Engineer: The target is the copper chaperone CopZ from Flavobacteriaceae: MRTTVIINNLQCENCKNLLDTEIQKVSGISNLDIDIATKSISFDYKTHNAMEGLRMHLKAIGYPITKDPSIIKEDLKNVNSPQKEKVVTNK

The starting minibinder is: SMEYRIESFALFLVNFAGKVTEKTYKRVLKAIRKNLYGEPKALTKELVKILGLSPEQEKIARDNAIDFLDWVKNN

Structure prediction before any mutation:
Amino acid sequence: MRTTVIINNLQCENCKNLLDTEIQKVSGISNLDIDIATKSISFDYKTHNAMEGLRMHLKAIGYPITKDPSIIKEDLKNVNSPQKEKVVTNK
Amino acid sequence: SMEYRIESFALFLVNFAGKVTEKTYKRVLKAIRKNLYGEPKALTKELVKILGLSPEQEKIARDNAIDFLDWVKNN
């Protein structure tokens, strides 16, 4: 499975080099493409659990995923800001 | 947390199948919780029924169920 996500902190070549190195450490992630112009990363992920592992790692190093355009949530009139996860875990 | 991962997985599955409705989401959540400590094949069969998965989609759902339930066992 392949997806593209937005990382607002992705601004420079040094950021790109850091992300390239760090994302290679994440199990189940491959075929990484980093695009500074669009502030996006594209990658293959084996499973959703691998995607969650990547999300946690990126957050930990200061480059959180800020948008995931591939995730559609049911329109409940309050969806002005698509989130990486729209589910409240502490209900 | 365990609840976050269950909900995140359910959201992934409904998006993966292109059936993003509250009704379908709740049915997937229930199937995950019912099979949380069971076999991946049992969860996969329920997901096929709920989401109307094709054979190609079923293979992907099975791989995801295996990996998710393995994560549950270690957390």
């Amino acid at each position: 499975m392949r997806t593209t996500v937005i990382i607002n902190n992705l601004q420079c070549e040094n950021c790109k080099n850091l992300l390239d190195t760090e994302i290679q450490k994440v199990s189940g992630i491959s075929n990484l493409d980093i695009d500074i112009a669009t502030k996006s990363i594209s990658f293959d992920y084996k499973t959703h659990n691998a995607m969650e592992g990547l999300r946690m790692h990126l957050k930990a190093i200061g480059y959180p995923i800020t948008k995931d355009p591939s995730i559609i949530k049911e329109d409940l009139k309050n969806v002005n800001s698509p989130q990486k996860e729209k589910v409240v875990t502490n209900k | 947390s365990m609840e976050y991962r269950i909900e995140s997985f359910a959201l992934f599955l409904v998006n993966f199948a292109g059936k993003v409705t509250e009704k379908t989401y709740k049915r997937v959540l229930k199937a995950i919780r019912k099979n949380l400590y069971g076999e991946p094949k049992a969860l996969t069969k329920e997901l096929v029924k709920i989401l109307g998965l094709s054979p190609e989609q079923e293979k992907i759902a099975r791989d995801n169920a295996i990996d998710f339930l393995d994560w549950v066992k270690n957390n």

All structures and outcomes here are computed predictions, not measurements.

How does a binder with Glu7 to Trp, Phe12 to His, Val20 to Phe and Asn64 to Ser compare with the start?

Analyst: It is predicted to bind far worse, with no reliable placement. Originally, Phe12 rests against target Met1, Tyr45 and His48, Val20 against Ile72, and Asn64 against Thr47. No single mutation can be blamed.

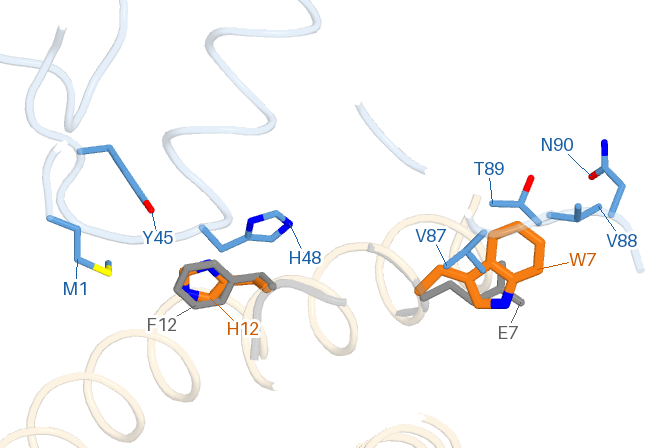
Phe12 to His and Glu7 to Trp with target Met1, Tyr45 and His48, overlaid on the earlier pose (old side chains gray, new orange, target blue). Dashes in these pictures mark polar contacts in a single prediction; some don't hold up in repeat predictions, and the text doesn't count them.

Engineer: Would you call Glu3 to Arg, Glu7 to Leu, Thr21 to Arg and Asp67 to Glu beneficial, detrimental or neutral?

Analyst: Strongly detrimental in the prediction, and the binding geometry is uncertain. Of these, only Asp67 has a steady partner beforehand, hydrogen-bonding to target Thr47.

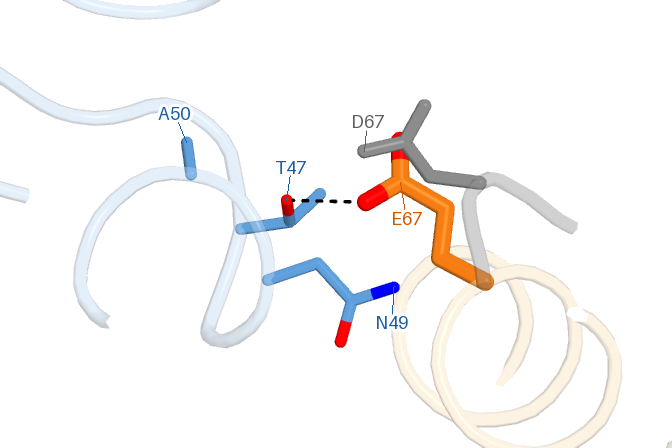
Asp67 to Glu near target Thr47 and Asn49.

Engineer: Is Glu22 to Ile favourable or unfavourable?

Analyst: Favourable, as modelled, so this becomes the parent sequence. Glu22, in helix 2, makes no lasting contact, whereas Ile reaches target Asp75 and Leu76. A nonpolar side chain probably suits that leucine and avoids repelling the aspartate.

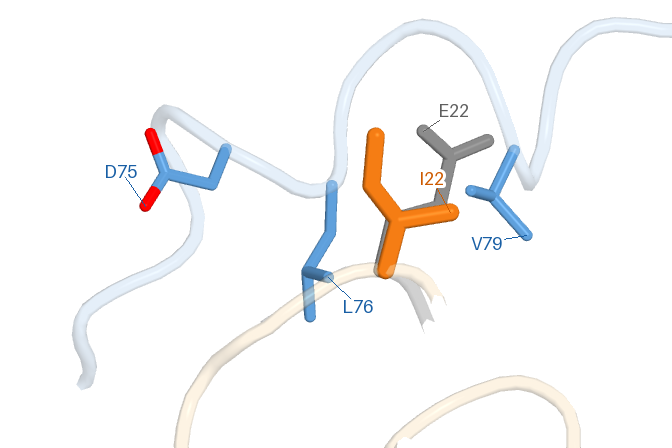
Glu22 to Ile near target Asp75 and Leu76.

Engineer: How does Glu7 to Val with Ser8 to Arg, Leu11 to Phe and Tyr25 to His compare?

Analyst: Predicted binding is much worse, without a dependable pose. Ser8 normally hydrogen-bonds to target His48 and Glu52, where Arg may not fit, but Leu11 and Tyr25 also have contacts to lose.

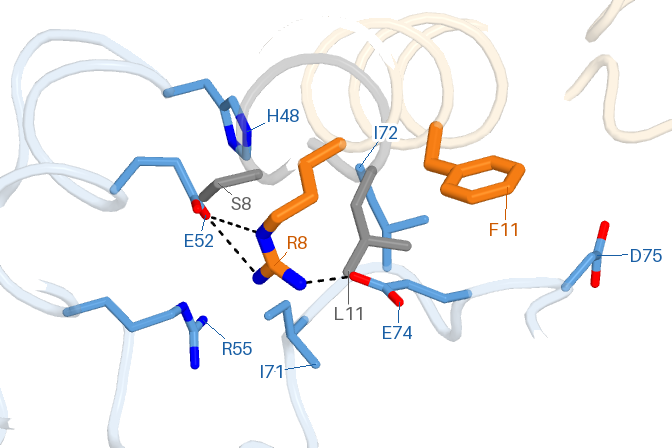
Ser8 to Arg and Leu11 to Phe near target His48, Glu52 and Ile71.

Engineer: Which label fits Leu11 to Gln?

Analyst: Highly detrimental, by prediction. Leu11, in helix 1, lies against target Ile71 and Lys73; Gln only grazes Ile71 and Ile72. Binder Asn15 also loses its hydrogen bond to the target's Ile72 backbone. A polar amide seems ill-suited to this greasy patch.

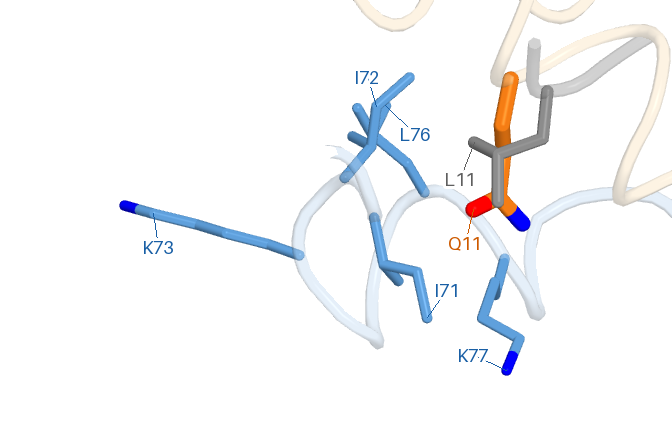
Leu11 to Gln near target Ile71, Ile72 and Lys73.

Engineer: Is Ile22 to Tyr with Asp67 to Leu favourable?

Analyst: It is modelled as very unfavourable, and the binder shifts. Tyr22 gives up target Asp75 and Leu76 and merely brushes Lys77. Leu67, in helix 4, still touches target Thr47 but trades that hydrogen bond for a backbone one with Asn49.

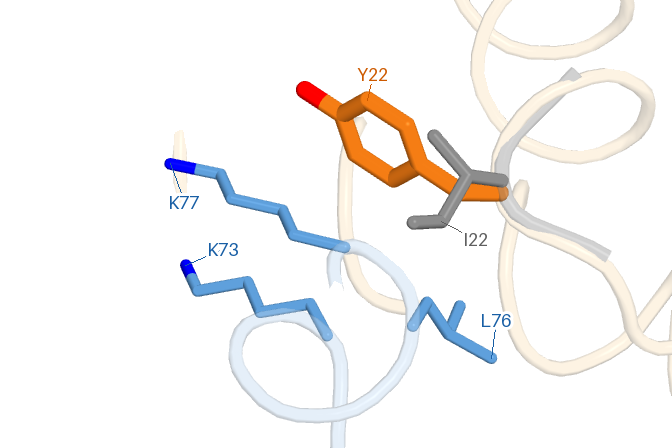
Ile22 to Tyr near target Leu76 and Lys77.

Engineer: How do Arg5 to Phe, Glu7 to Ala, Leu11 to Gln and Phe12 to Tyr fare together?

Analyst: Far worse than the parent sequence in the prediction, with no trustworthy arrangement. Phe cannot reproduce Arg5's side-chain hydrogen bonding to target Asn49, and Gln11 is already costly alone.

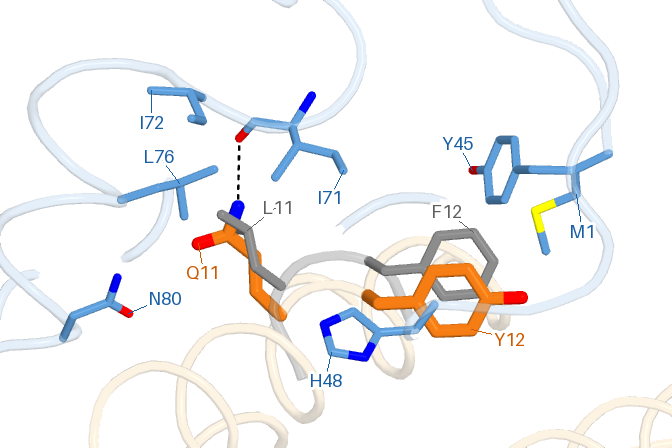
Leu11 to Gln and Phe12 to Tyr near target Tyr45, His48 and Ile71.

Engineer: How would you label Asn15 to Glu with Glu39 to Leu?

Analyst: Strongly detrimental to computed binding. Asn15 touches target Ile71 and bonds to the Ile72 backbone, while Glu only skims them. Binder Phe12 also loses target Tyr45. Loop position 39 has no steady contact either way.

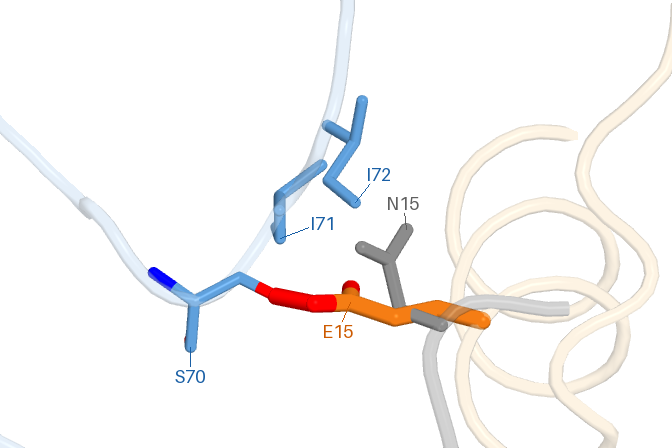
Asn15 to Glu near target Ser70, Ile71 and Ile72.

Engineer: Are Glu7 to Ser, Ser8 to His, Tyr25 to Val and Trp71 to Lys favourable?

Analyst: The set is predicted to be very unfavourable, with no convincing pose. It removes the Tyr25 ring from target Leu76 and Asn80 and the Trp71 ring from Asn49, and may crowd position 8.

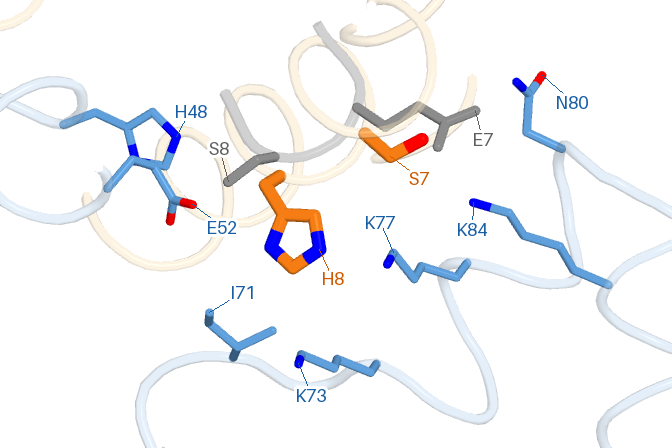
Ser8 to His and Glu7 to Ser near target His48, Glu52 and Lys73.

Engineer: How does Asn15 to Glu compare on its own?

Analyst: Expected binding is far worse. Glu hydrogen-bonds to target Ser70 in place of the Ile72 backbone, and the binder moves, pulling Phe12 off target Tyr45 and Ile22 off Leu76. The new bond apparently cannot offset those losses.

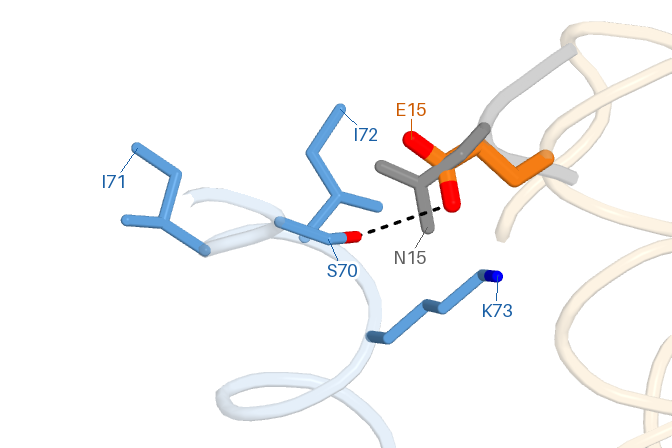
Asn15 to Glu beside target Ser70 and Ile72.

Engineer: What label goes to Asn15 to Glu, Val20 to Ser, Ile22 to Tyr and Ala65 to Val?

Analyst: Beneficial, as predicted, making this the parent sequence. Glu15 and Ser20 largely withdraw from the target, Val65 makes no steady contact, and Tyr22 settles against target Lys77. In the shifted pose, binder Glu7 forms a salt bridge with target Lys73, and binder Tyr4 and Ser8 meet Pro69. Glu15's effect seems to depend on context, and credit belongs to the combination.

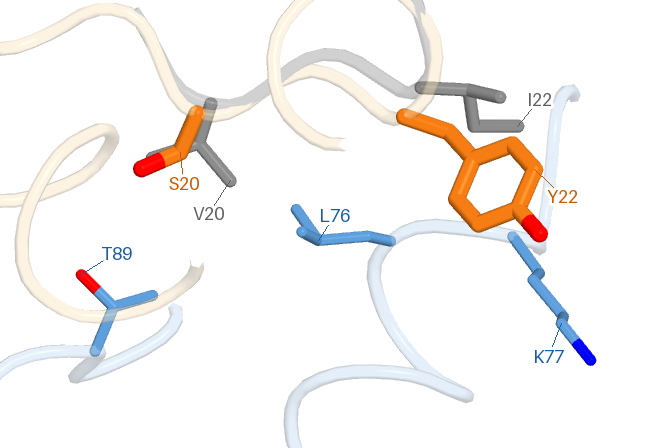
Ile22 to Tyr and Val20 to Ser near target Leu76 and Lys77.

Engineer: Is Arg5 to Lys with Phe12 to His favourable?

Analyst: Very unfavourable in the model. Lys5 loses the hydrogen bond to target Asn49 and hardly reaches Glu52. His12 keeps the same target neighbours as Phe, though its smaller, polar ring may cover them less well.

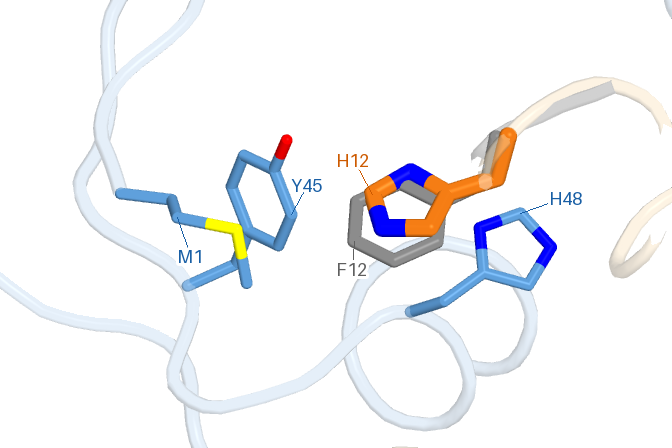
Phe12 to His near target Met1, Tyr45 and His48.

Engineer: How does Arg5 to Asp with Leu11 to Thr, Glu15 to Arg and Phe68 to Ile compare?

Analyst: It is predicted to bind much worse, and its placement is unresolved. Asp5 could repel target Glu52, and Thr11 offers less nonpolar surface to Pro69 and Ile72.

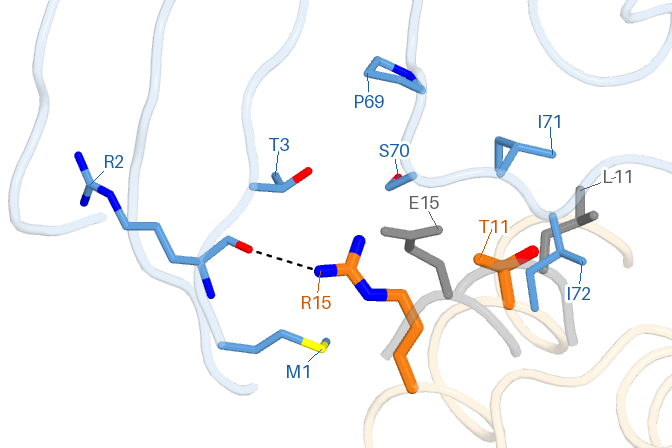
Leu11 to Thr and Glu15 to Arg near target Pro69, Ile71 and Ile72.

Engineer: Which label suits Phe9 to Tyr with Phe12 to Gln?

Analyst: Detrimental, by prediction. Tyr9 stays against target His48. Gln12 leaves target Met1, reaches Met51 and hydrogen-bonds to His48, but binder Ser8 loses its own bonds to that histidine, perhaps a poor exchange.

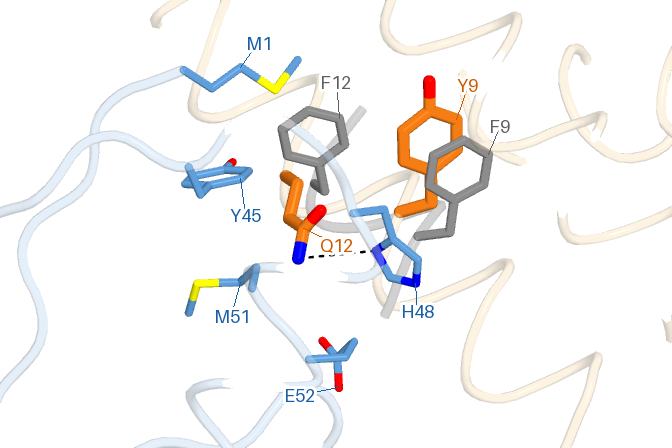
Phe12 to Gln and Phe9 to Tyr near target Met1, His48 and Met51.

Engineer: Is Asp67 to Leu favourable by itself?

Analyst: It is computed to be highly unfavourable. Asp67 hydrogen-bonds to target Thr47 and Asn49, whereas nonpolar Leu only leans on Thr47. The pose moves, and binder Arg5 loses target Asn49 and Glu52, which may contribute.

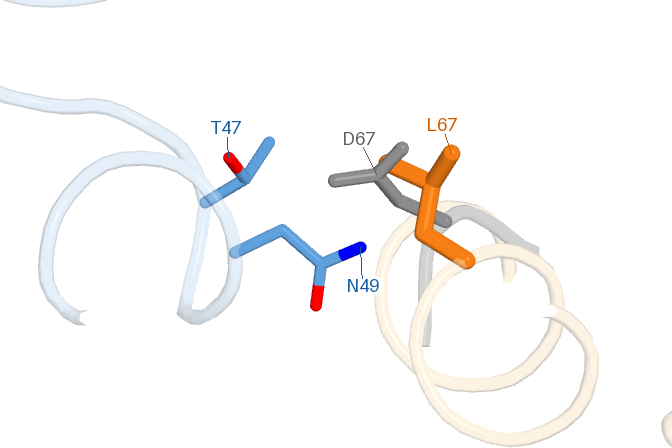
Asp67 to Leu near target Thr47 and Asn49.

Engineer: How does Glu15 to Gln compare?

Analyst: Predicted binding is worse. Glu15 has no steady partner and Gln only brushes target Ile72, so the contacts do not explain it.

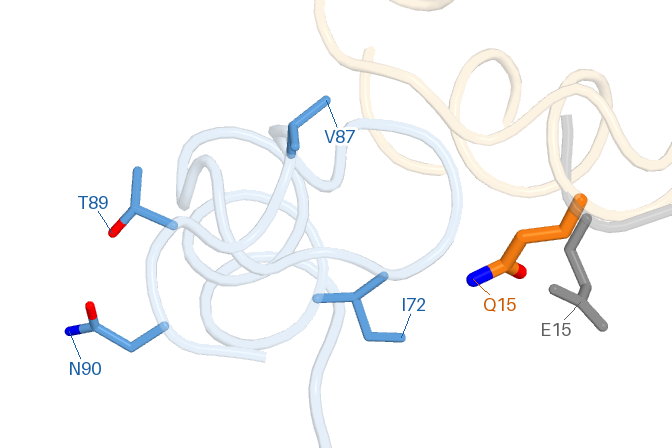
Glu15 to Gln near target Ile72.

Engineer: How would you label Glu7 to Gln with Phe9 to Leu?

Analyst: Strongly detrimental as modelled, with no credible pose. Neutral Gln cannot form the salt bridge to target Lys73, and Leu removes the ring beside His48. Either could matter.

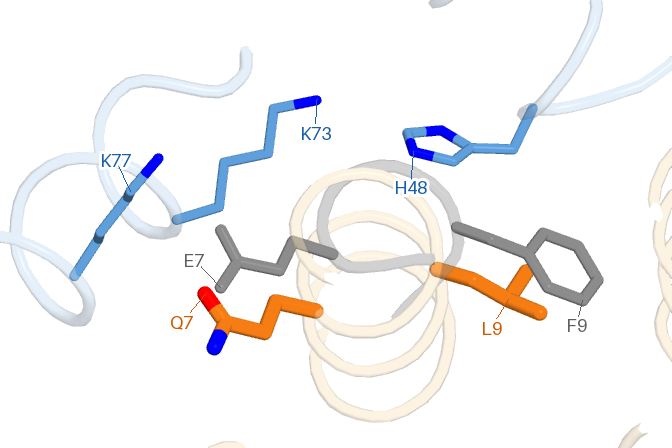
Glu7 to Gln and Phe9 to Leu near target Lys73 and His48.

Engineer: Are Phe12 to Trp, Glu15 to Gln, Phe16 to Val and Tyr22 to Phe favourable?

Analyst: Together they are predicted to be very unfavourable. Trp12 adds a hydrogen bond to target Tyr45, Gln15 meets Ile71, and Phe22 swaps Lys77 for Asn78. However, the binder shifts, and Glu7, Tyr4 and Ser8 lose their hold on target Lys73 and Pro69.

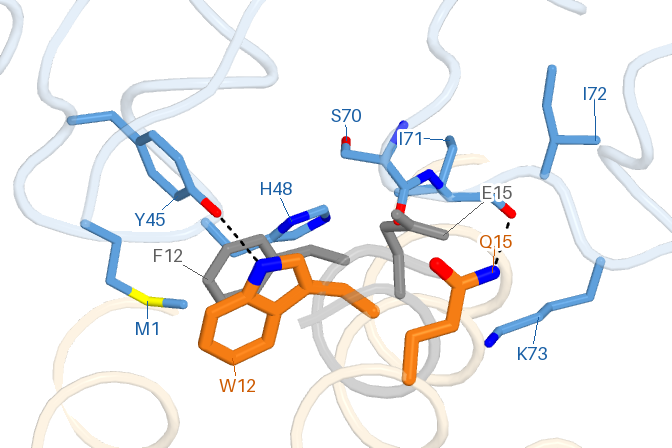
Phe12 to Trp and Glu15 to Gln near target Tyr45, His48 and Ile71.

Engineer: How does Met2 to Leu with Asp67 to Leu compare?

Analyst: It is predicted to bind better and is carried forward. Leu67 gives up Asp's hydrogen bonds and just grazes target Asn49, while binder Arg5 and Phe9 gain contacts with His48, and Phe12 with Thr47. Only Leu2 separates this from the variant with Leu67 alone, yet it has no steady target contact, so the reversal is unexplained.

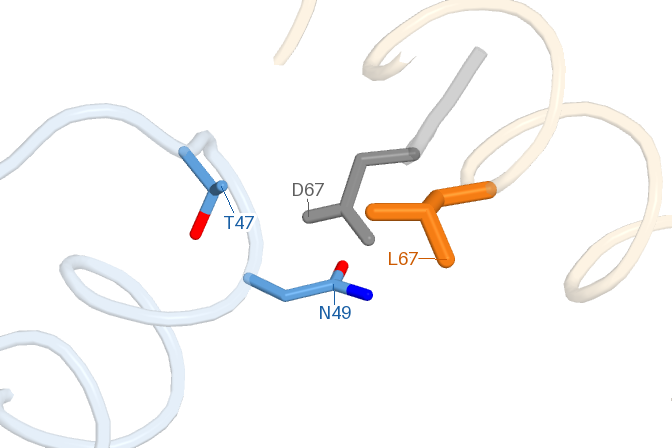
Asp67 to Leu beside target Thr47 and Asn49.

Engineer: Which design is best overall?

Analyst: That last variant, predicted to bind far better than the start, with a confidently modelled interface: SLEYRIESFALFLVEFAGKSTYKTYKRVLKAIRKNLYGEPKALTKELVKILGLSPEQEKIARDNVILFLDWVKNN

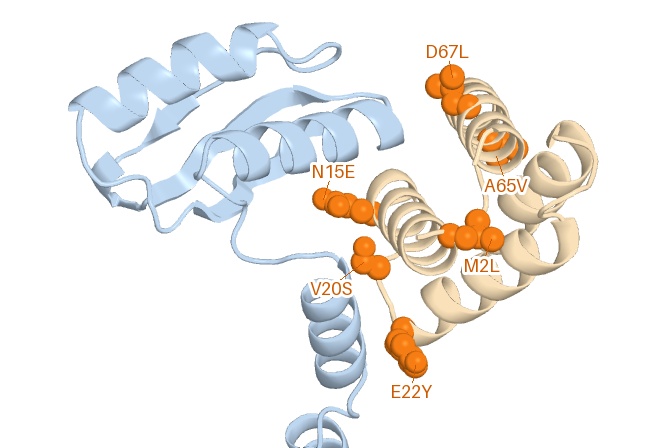
The final complex, with the target pale blue, the binder pale orange and changed side chains as orange spheres.

Engineer: What does this target want from a binder?

Analyst: The predictions favour an interface carried mainly by helix 1. Aromatic Phe9 and Phe12 flank target His48, with Phe12 also covering Met1, Tyr45 and Thr47, and nonpolar Leu11 meets Pro69 and Ile72. Tyr4 and small Ser8 hydrogen-bond to target Glu52, long Arg5 reaches Asn49, and acidic Glu7 pairs with Lys73. Elsewhere, binder Tyr22 and Tyr25 lie against target Leu76 and its neighbouring lysines, and Asn64 bonds to the backbone of Lys46 and His48.

The predictions argue against a polar residue at binder position 11. Bulk at 8 and replacements at 5 or 12 also look risky, although they appear only in combinations. Positions 15, 22 and 67 depend on context, so judge mutations there by the whole predicted interface.